Student: The target is a YoeB family toxin from a type II toxin-antitoxin system of Enterobacterales: MYYNFDDSEQRTRYRQNKHIEVPQAAMRKYYEWRRLVRDYGHDPKTAAKSVSDANCEKLHGVTDTYSFRITQEHRVIFVKRGNNITVLSVGGHYVRQ

The starting design is a 63-residue minibinder: SEELIKEALEEAKEEIFEVFPDDEKAVVKYSRQLAKFMGLSEKEINEVINILKKMVKEAKARR

Backbone model:
Amino acid sequence: MYYNFDDSEQRTRYRQNKHIEVPQAAMRKYYEWRRLVRDYGHDPKTAAKSVSDANCEKLHGVTDTYSFRITQEHRVIFVKRGNNITVLSVGGHYVRQ
Amino acid sequence: SEELIKEALEEAKEEIFEVFPDDEKAVVKYSRQLAKFMGLSEKEINEVINILKKMVKEAKARR
């Protein structure tokens, strides 16, 4: 399965030093998840379980949006629509609507 | 890992070095941030940065 994967906003935030600071080991888990999904076409939920023993949770009140932990304090939030995956945030707590 | 270092170097070359080929400060600064996003350790970041510094030095020598 192939995904159109986009984490360019988070990449730009890092470049501009406007990112949420996340421990190095957690960012390694994010990038491994990214590799599994983007490069190997793995299901994002399965990949989250594989890299951080995390369950992807669908966020209420926001269409097609999911969250999984990379640490107790930091989450990845992404939108999945068909084959399109957009990373909305890396790091920070789950945001309720 | 060696594969992550190669990936970071390729991305830094395309996005940063090609834009600032003789500006060592910019190359170091922006490449460090990119490597952090990619989850490189400090040791791995230093390896990427050292390679990029050499490339900047070579680019300056051609002027």

What does the site look like?

Tutor: Every structure and outcome here is computed, and none is measured. The site is mostly helical and rich in arginine. Binder Glu7 forms a salt bridge with target Arg35, Glu11 and Glu15 with target Arg11, and Glu44 with target Arg28. On the binder's second helix, Phe37 nestles among target residues including Tyr14, Tyr30 and Tyr31. Each step mutates the best design so far, called the template.

Student: Is the E44K variant predicted to bind worse than the starting template?

Tutor: Yes, far worse. Glu44, on the binder's third helix, pairs with target Arg28, and with lysine there no reliable complex emerges. The likely reason is that an attraction becomes a repulsion between positive charges.

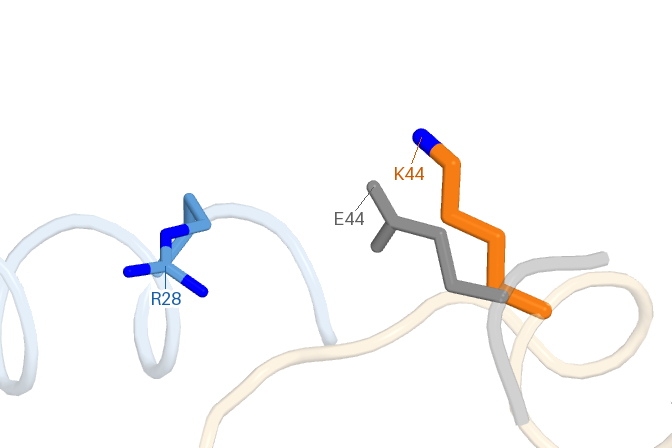
E44K beside target Arg28, with the old side chain gray, the new one orange and the target residue blue. Dashes in these pictures mark polar contacts in a single prediction; the text follows the consensus of the predictions, so the two can differ.

Student: Is the prediction for E15F+F37W+E44D better, worse or a tie?

Tutor: Worse, by a wide margin. The binder has no dependable placement. Phenylalanine cannot keep Glu15's salt bridge to target Arg11, tryptophan may crowd Phe37's niche, and aspartate may fall short of target Arg28, but these effects cannot be separated.

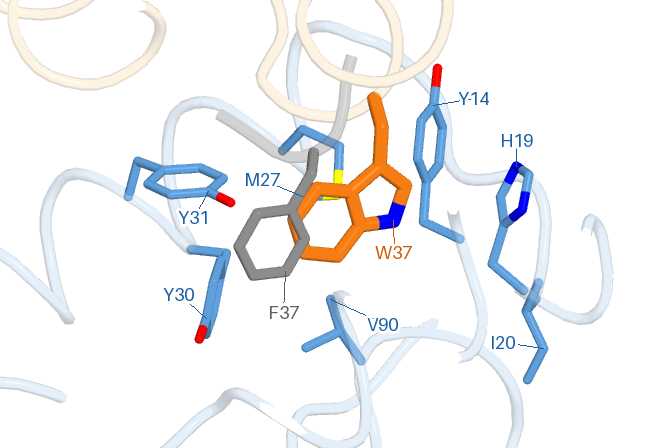
F37W among target residues including Tyr14, His19, Met27 and Tyr31.

Student: Does predicted binding rise after V19K?

Tutor: Yes, it rises, and this becomes the template. Neither valine nor lysine at this spot on the binder's first helix keeps a lasting contact with the target, so the contacts do not explain the gain.

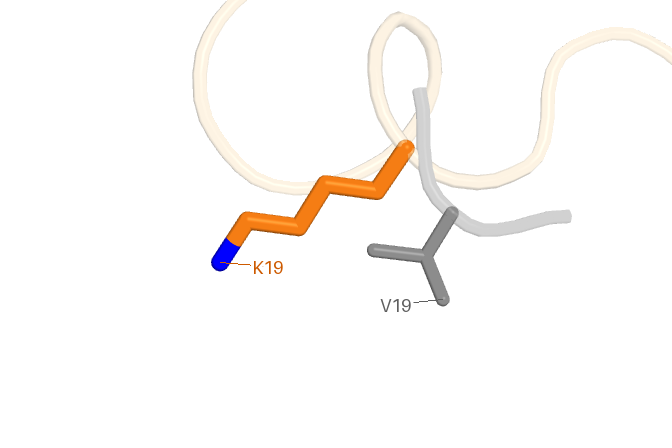
V19K, with no target residue near enough to draw.

Student: Is E3D+A35L+F37Y predicted to improve on the template?

Tutor: Yes, an improvement, and all three mutations carry forward. Tyrosine keeps Phe37's aromatic ring and adds a hydroxyl. It still lies against target Tyr14, now hydrogen-bonds to target Gln10, and exchanges its other neighbors for target His19 and Met27, a partly polar setting that plausibly suits it. Binder Asp3 newly touches target Arg35, while Leu35 stays out of contact. Binder Glu7 also gains salt bridges to target Arg34 and Arg38. No single mutation can take the credit.

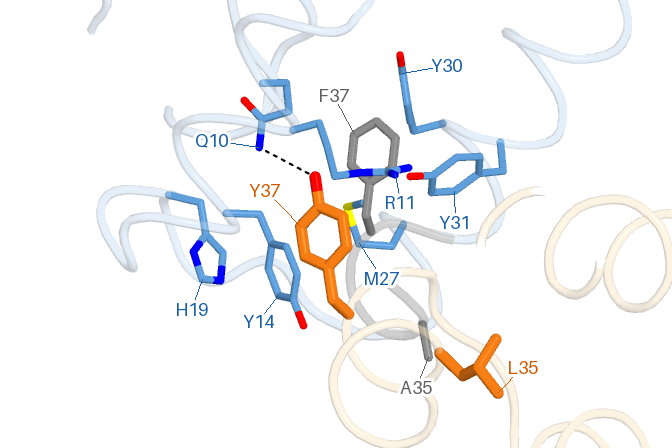
F37Y+A35L with target residues including Gln10, Tyr14, His19 and Met27.

Student: Does E15I make this a better binder in the model?

Tutor: No, a worse one. Binder Glu15 pairs with target Arg11 and Arg15 in this template. Isoleucine rests against both but carries no charge, and that packing apparently fails to repay the lost salt bridges here.

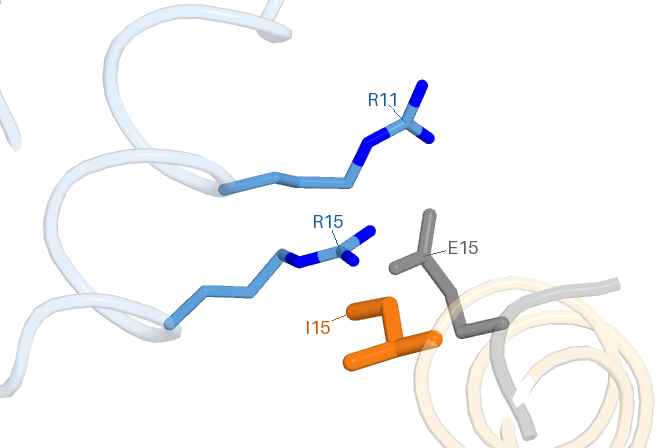
E15I beside target Arg11 and Arg15.

Student: Is E15Q+Q33D+Y37I expected to bind worse than the template?

Tutor: Yes, much worse. The model cannot place it with confidence. Glutamine removes the charge facing target Arg11 and Arg15, aspartate alters a residue whose backbone bonds to target Tyr14, and isoleucine lacks Tyr37's ring and hydroxyl. Any of these could contribute.

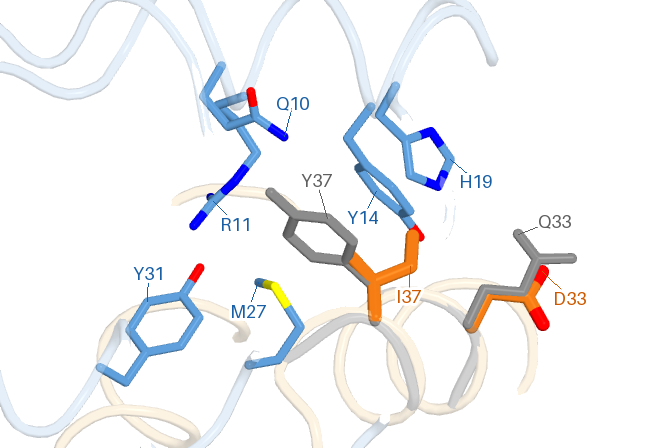
Y37I+Q33D laid onto the template's pose, near target Gln10, Tyr14 and His19.

Student: How would you tag the prediction for E11R+E15K+E44D: better, worse or tie?

Tutor: Far worse. No convincing complex forms. Binder Glu11 pairs with target Arg11, Arg34 and Arg38, and Glu15 with target Arg11 and Arg15, so making both positive probably repels that patch. Shortening Glu44, the partner of target Arg28, may add to the cost.

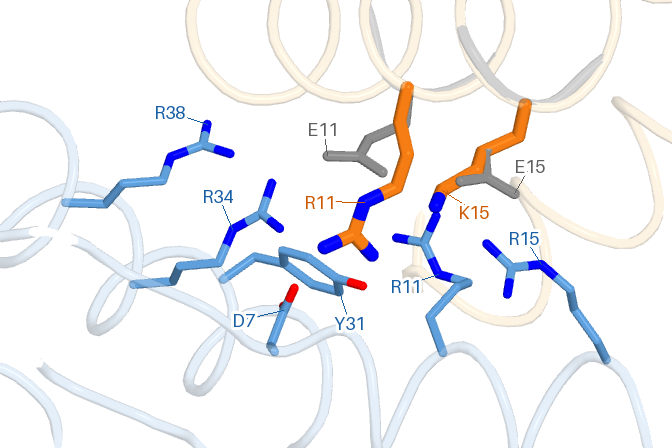
E11R+E15K laid onto the template's pose, facing target Arg11, Arg15, Arg34 and Arg38.

Student: Does computed binding rise after E7M?

Tutor: No, it falls. Binder Glu7 forms salt bridges with target Arg34, Arg35 and Arg38, whereas methionine just leans on target Tyr31 and Arg35. The mutation removes a like charge near target Asp39, but the bridges seem to be worth more.

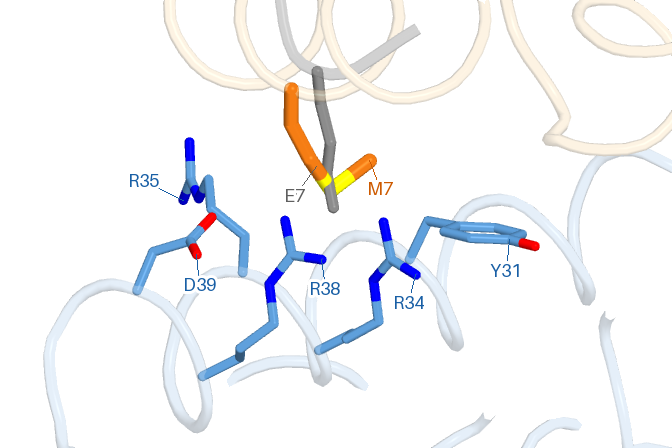
E7M with target Tyr31, Arg34, Arg35, Arg38 and Asp39.

Student: Is E7M+A8G+I16V predicted to be an improvement?

Tutor: No, roughly equal, so the template stays. Met7 again trades salt bridges for contact with target Tyr31 and Arg35. Since E7M alone does worse, A8G, I16V or both appear to compensate. Neither position steadily touches the target before or after, leaving the mechanism unclear.

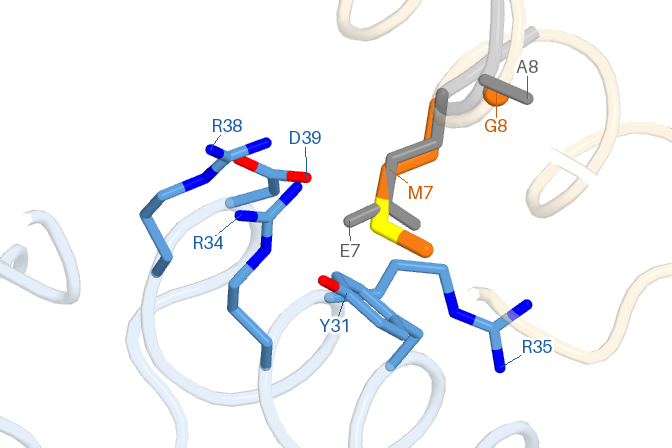
E7M+A8G with target residues including Tyr31 and Arg35.

Student: Does E7R+E15P+L34I make a better predicted binder?

Tutor: No, a far worse one. Its position on the target becomes uncertain. Arginine at binder position 7 would face target Arg34, Arg35 and Arg38, while proline removes Glu15's salt bridges and may kink the first helix. Isoleucine could also disturb Leu34's fit against target Tyr14.

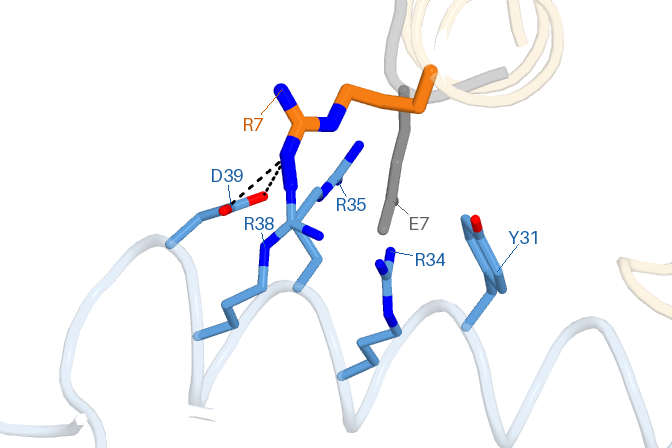
E7R with target residues including Arg34, Arg35 and Arg38.

Student: Is E7L+E15Q+L34W modelled as binding worse than the template?

Tutor: Yes, far worse. No trustworthy arrangement appears. Binder positions 7 and 15 both lose the charge that pairs them with target arginines, and tryptophan may be too bulky for Leu34's place beside target Tyr14.

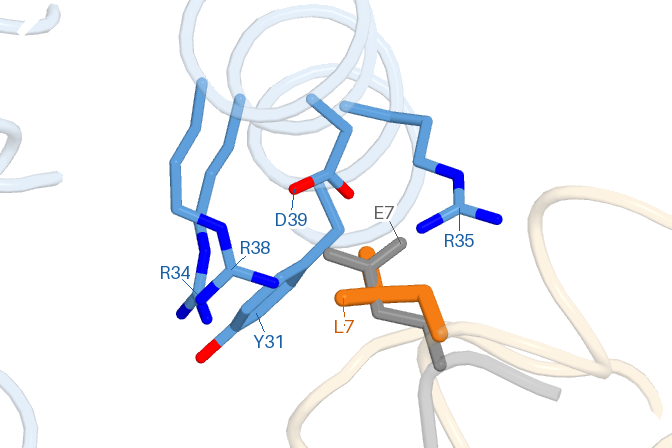
E7L near target Tyr31, Arg34, Arg35 and Arg38.

Student: Better, worse or tie: what is predicted for A26K?

Tutor: A tie, and the template keeps alanine. This position on the binder's second helix has no persistent target contact with either side chain, so the added charge presumably has little to act on.

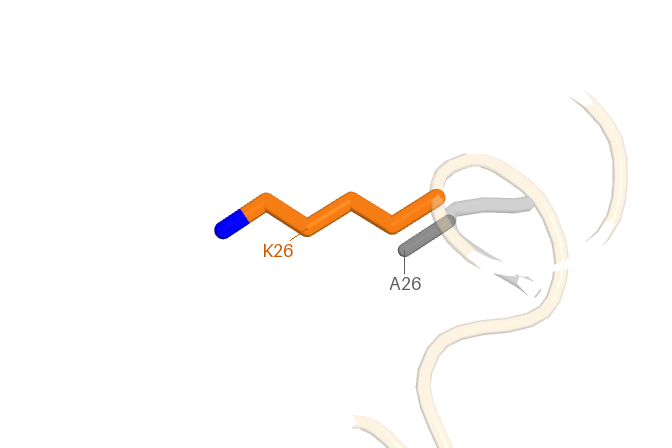
A26K, with no target residue within drawing distance.

Student: Is binding expected to rise after E11I+E15R+G39S?

Tutor: No, it falls sharply. The model finds no clear way to seat the binder. Glu11's salt bridges are forfeited, and position 15 turns positive beside target Arg11 and Arg15. Serine might also reshape the binder loop where Gly39's backbone bonds to target Gln24 and Arg28.

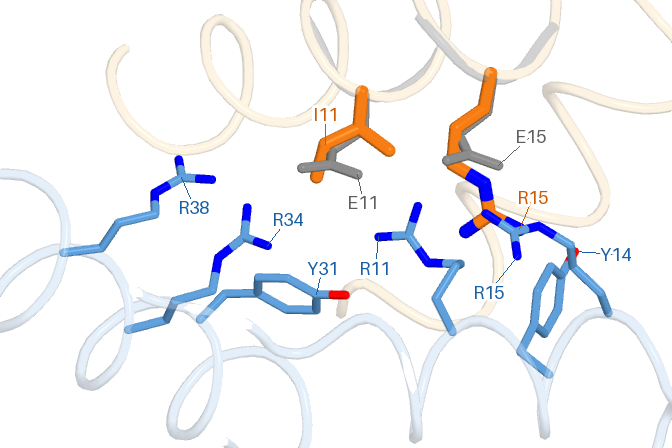
E15R+E11I laid onto the template's pose, near target Arg11, Arg15, Arg34 and Arg38.

Student: Is D3E+E15Q+Y37E a predicted improvement?

Tutor: No, a large step backward. The bound geometry is unresolved. Glutamate cannot reproduce Tyr37's aromatic packing against target Tyr14, His19 and Met27. However, binder position 15 also loses its charge and position 3 lengthens beside target Arg35, so the cause is not isolated.

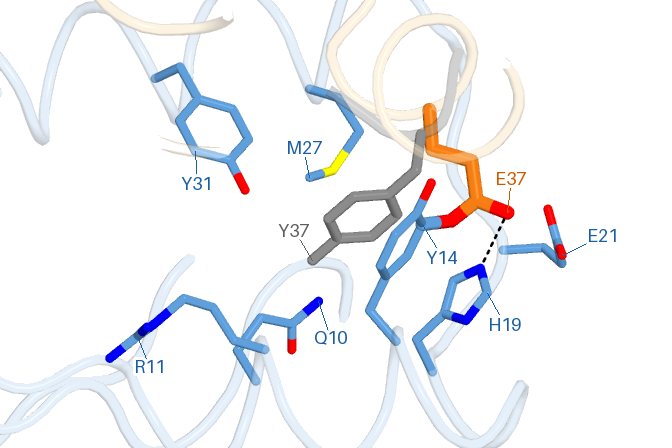
Y37E among target residues including Tyr14, His19, Glu21 and Met27.

Student: Does E11M+Y37R+M38F make a better binder in the predictions?

Tutor: No, a much worse one. It settles into no reliable pose. Methionine gives up Glu11's salt bridges, arginine replaces Tyr37's ring with a positive charge near an already positive surface, and phenylalanine may fit against target Tyr31 less easily than flexible Met38.

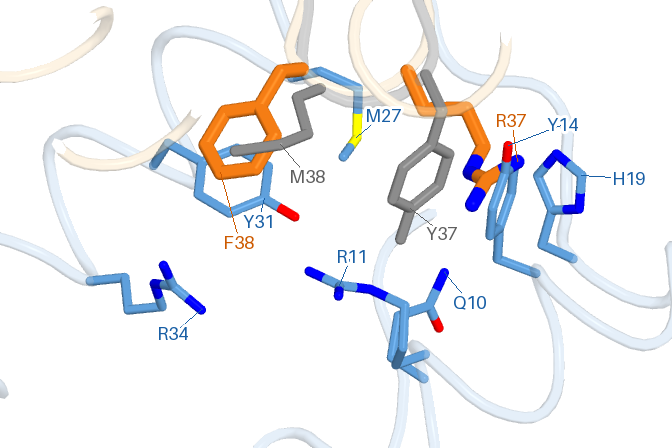
Y37R+M38F laid onto the template's pose, near target Arg11, Tyr14 and Tyr31.

Student: Is K6E+A8G+E15I predicted to bind worse than the template?

Tutor: No, it's better, and it becomes the template. Ile15 gives up the salt bridges to target Arg11 and Arg15 but lies against both, and against target Tyr14 too. Binder Glu10 gains bridges to target Arg11 and Arg34, while Glu7 loses those to target Arg34 and Arg38. Because E15I alone does worse, the gain depends on K6E, A8G or both, though neither position steadily contacts the target. Extra negative charge or a small shift of the helix might be responsible.

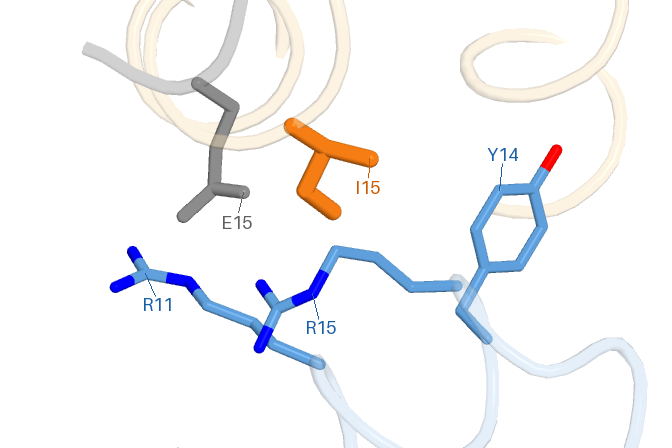
E15I with target Arg11, Tyr14 and Arg15.

Student: Which tag fits the prediction for E14Y+I15V+L34F: better, worse or tie?

Tutor: Worse, and greatly so. Yet each new residue keeps its predecessor's target partners: Arg11 for binder position 14, Arg11, Tyr14 and Arg15 for position 15, and Tyr14 for position 34. Binder Leu4 loses touch with target Tyr31, but the contacts do not explain so large a drop.

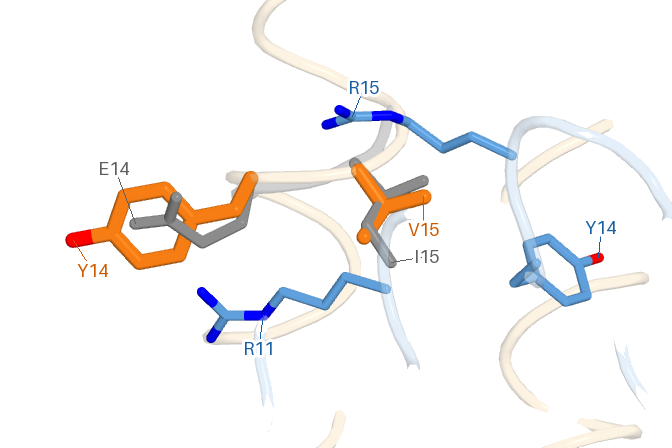
I15V+E14Y beside target Arg11, Tyr14 and Arg15.

Student: Does modelled binding rise after R32F+Y37E+M38N?

Tutor: No, it falls steeply. No well-defined complex remains. Binder Arg32 has no regular target partner, but Tyr37 sits against target Tyr14, His19 and Met27, and Met38 against target Tyr31. Smaller, more polar replacements probably strip away that packing.

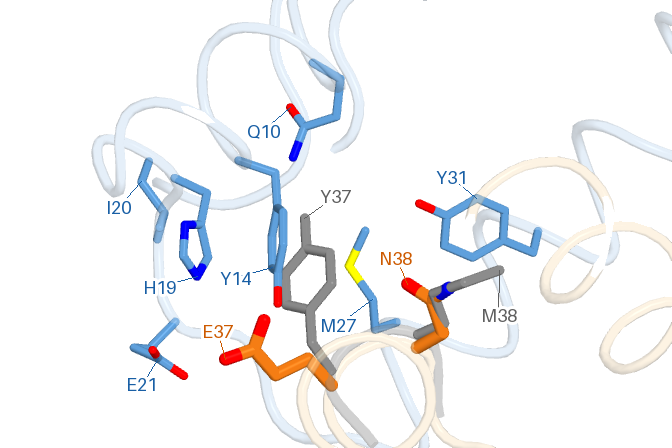
Y37E+M38N laid onto the template's pose, near target Tyr14, His19, Met27 and Tyr31.

Student: Is L4P+E11I+Q33M expected to improve on the template?

Tutor: No, it is a big step backward. Binder position 4 leaves target Arg28 and Tyr31 for Arg35. Ile11 still touches target Tyr31, but both this position and binder Glu10 lose their salt bridges to target Arg11 and Arg34. Position 33 only grazes target Tyr14 either way, so the other two mutations look the likelier causes.

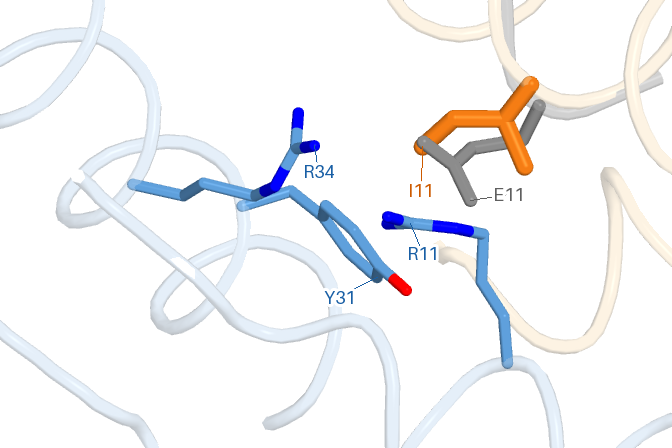
E11I with target Arg11, Tyr31 and Arg34.

Student: Which design comes out best overall?

Tutor: The one carrying E3D+K6E+A8G+E15I+V19K+A35L+F37Y. It is predicted to bind far better than the start, with a confidently modelled interface: SEDLIEEGLEEAKEIIFEKFPDDEKAVVKYSRQLLKYMGLSEKEINEVINILKKMVKEAKARR

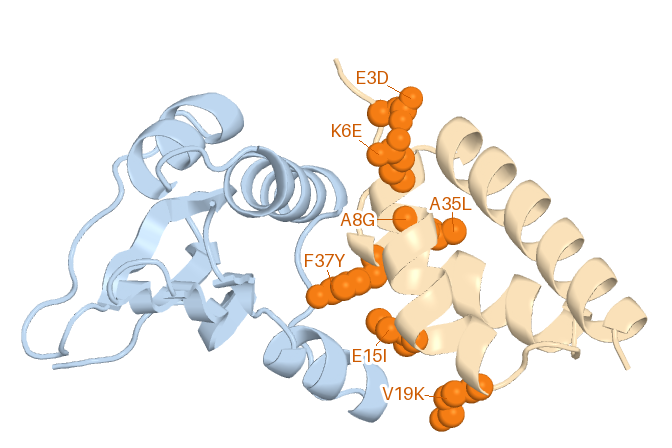
The whole final complex, with the target pale blue, the binder pale orange and side chains that differ from the start as orange spheres.

Student: What does this target want from a binder?

Tutor: The predictions favor acidic side chains facing its arginines. Binder Glu2 and Glu7 pair with target Arg35, Glu10 and Glu11 with target Arg11 and Arg34, and Glu44 with target Arg28. Single mutations support the glutamates at 7 and 44 most directly. Position 15 depends on context: glutamate beats isoleucine as a lone swap, yet the best design has isoleucine alongside Glu6 and Gly8.

They also favor close packing beside those charges: an aromatic Tyr37 that meets target Tyr14, His19 and Met27 and bonds to target Gln10, Leu34 against target Tyr14, and nonpolar Leu4 and Met38 against target Tyr31. The backbone at binder positions 38 and 39 holds target Arg28.

They disfavor positive charge at binder positions 7, 11, 15 and 44, nonaromatic residues at 37, large rings at 34, and proline at 4 or 15. Apart from position 44, those warnings come from combined mutations, so each is tentative.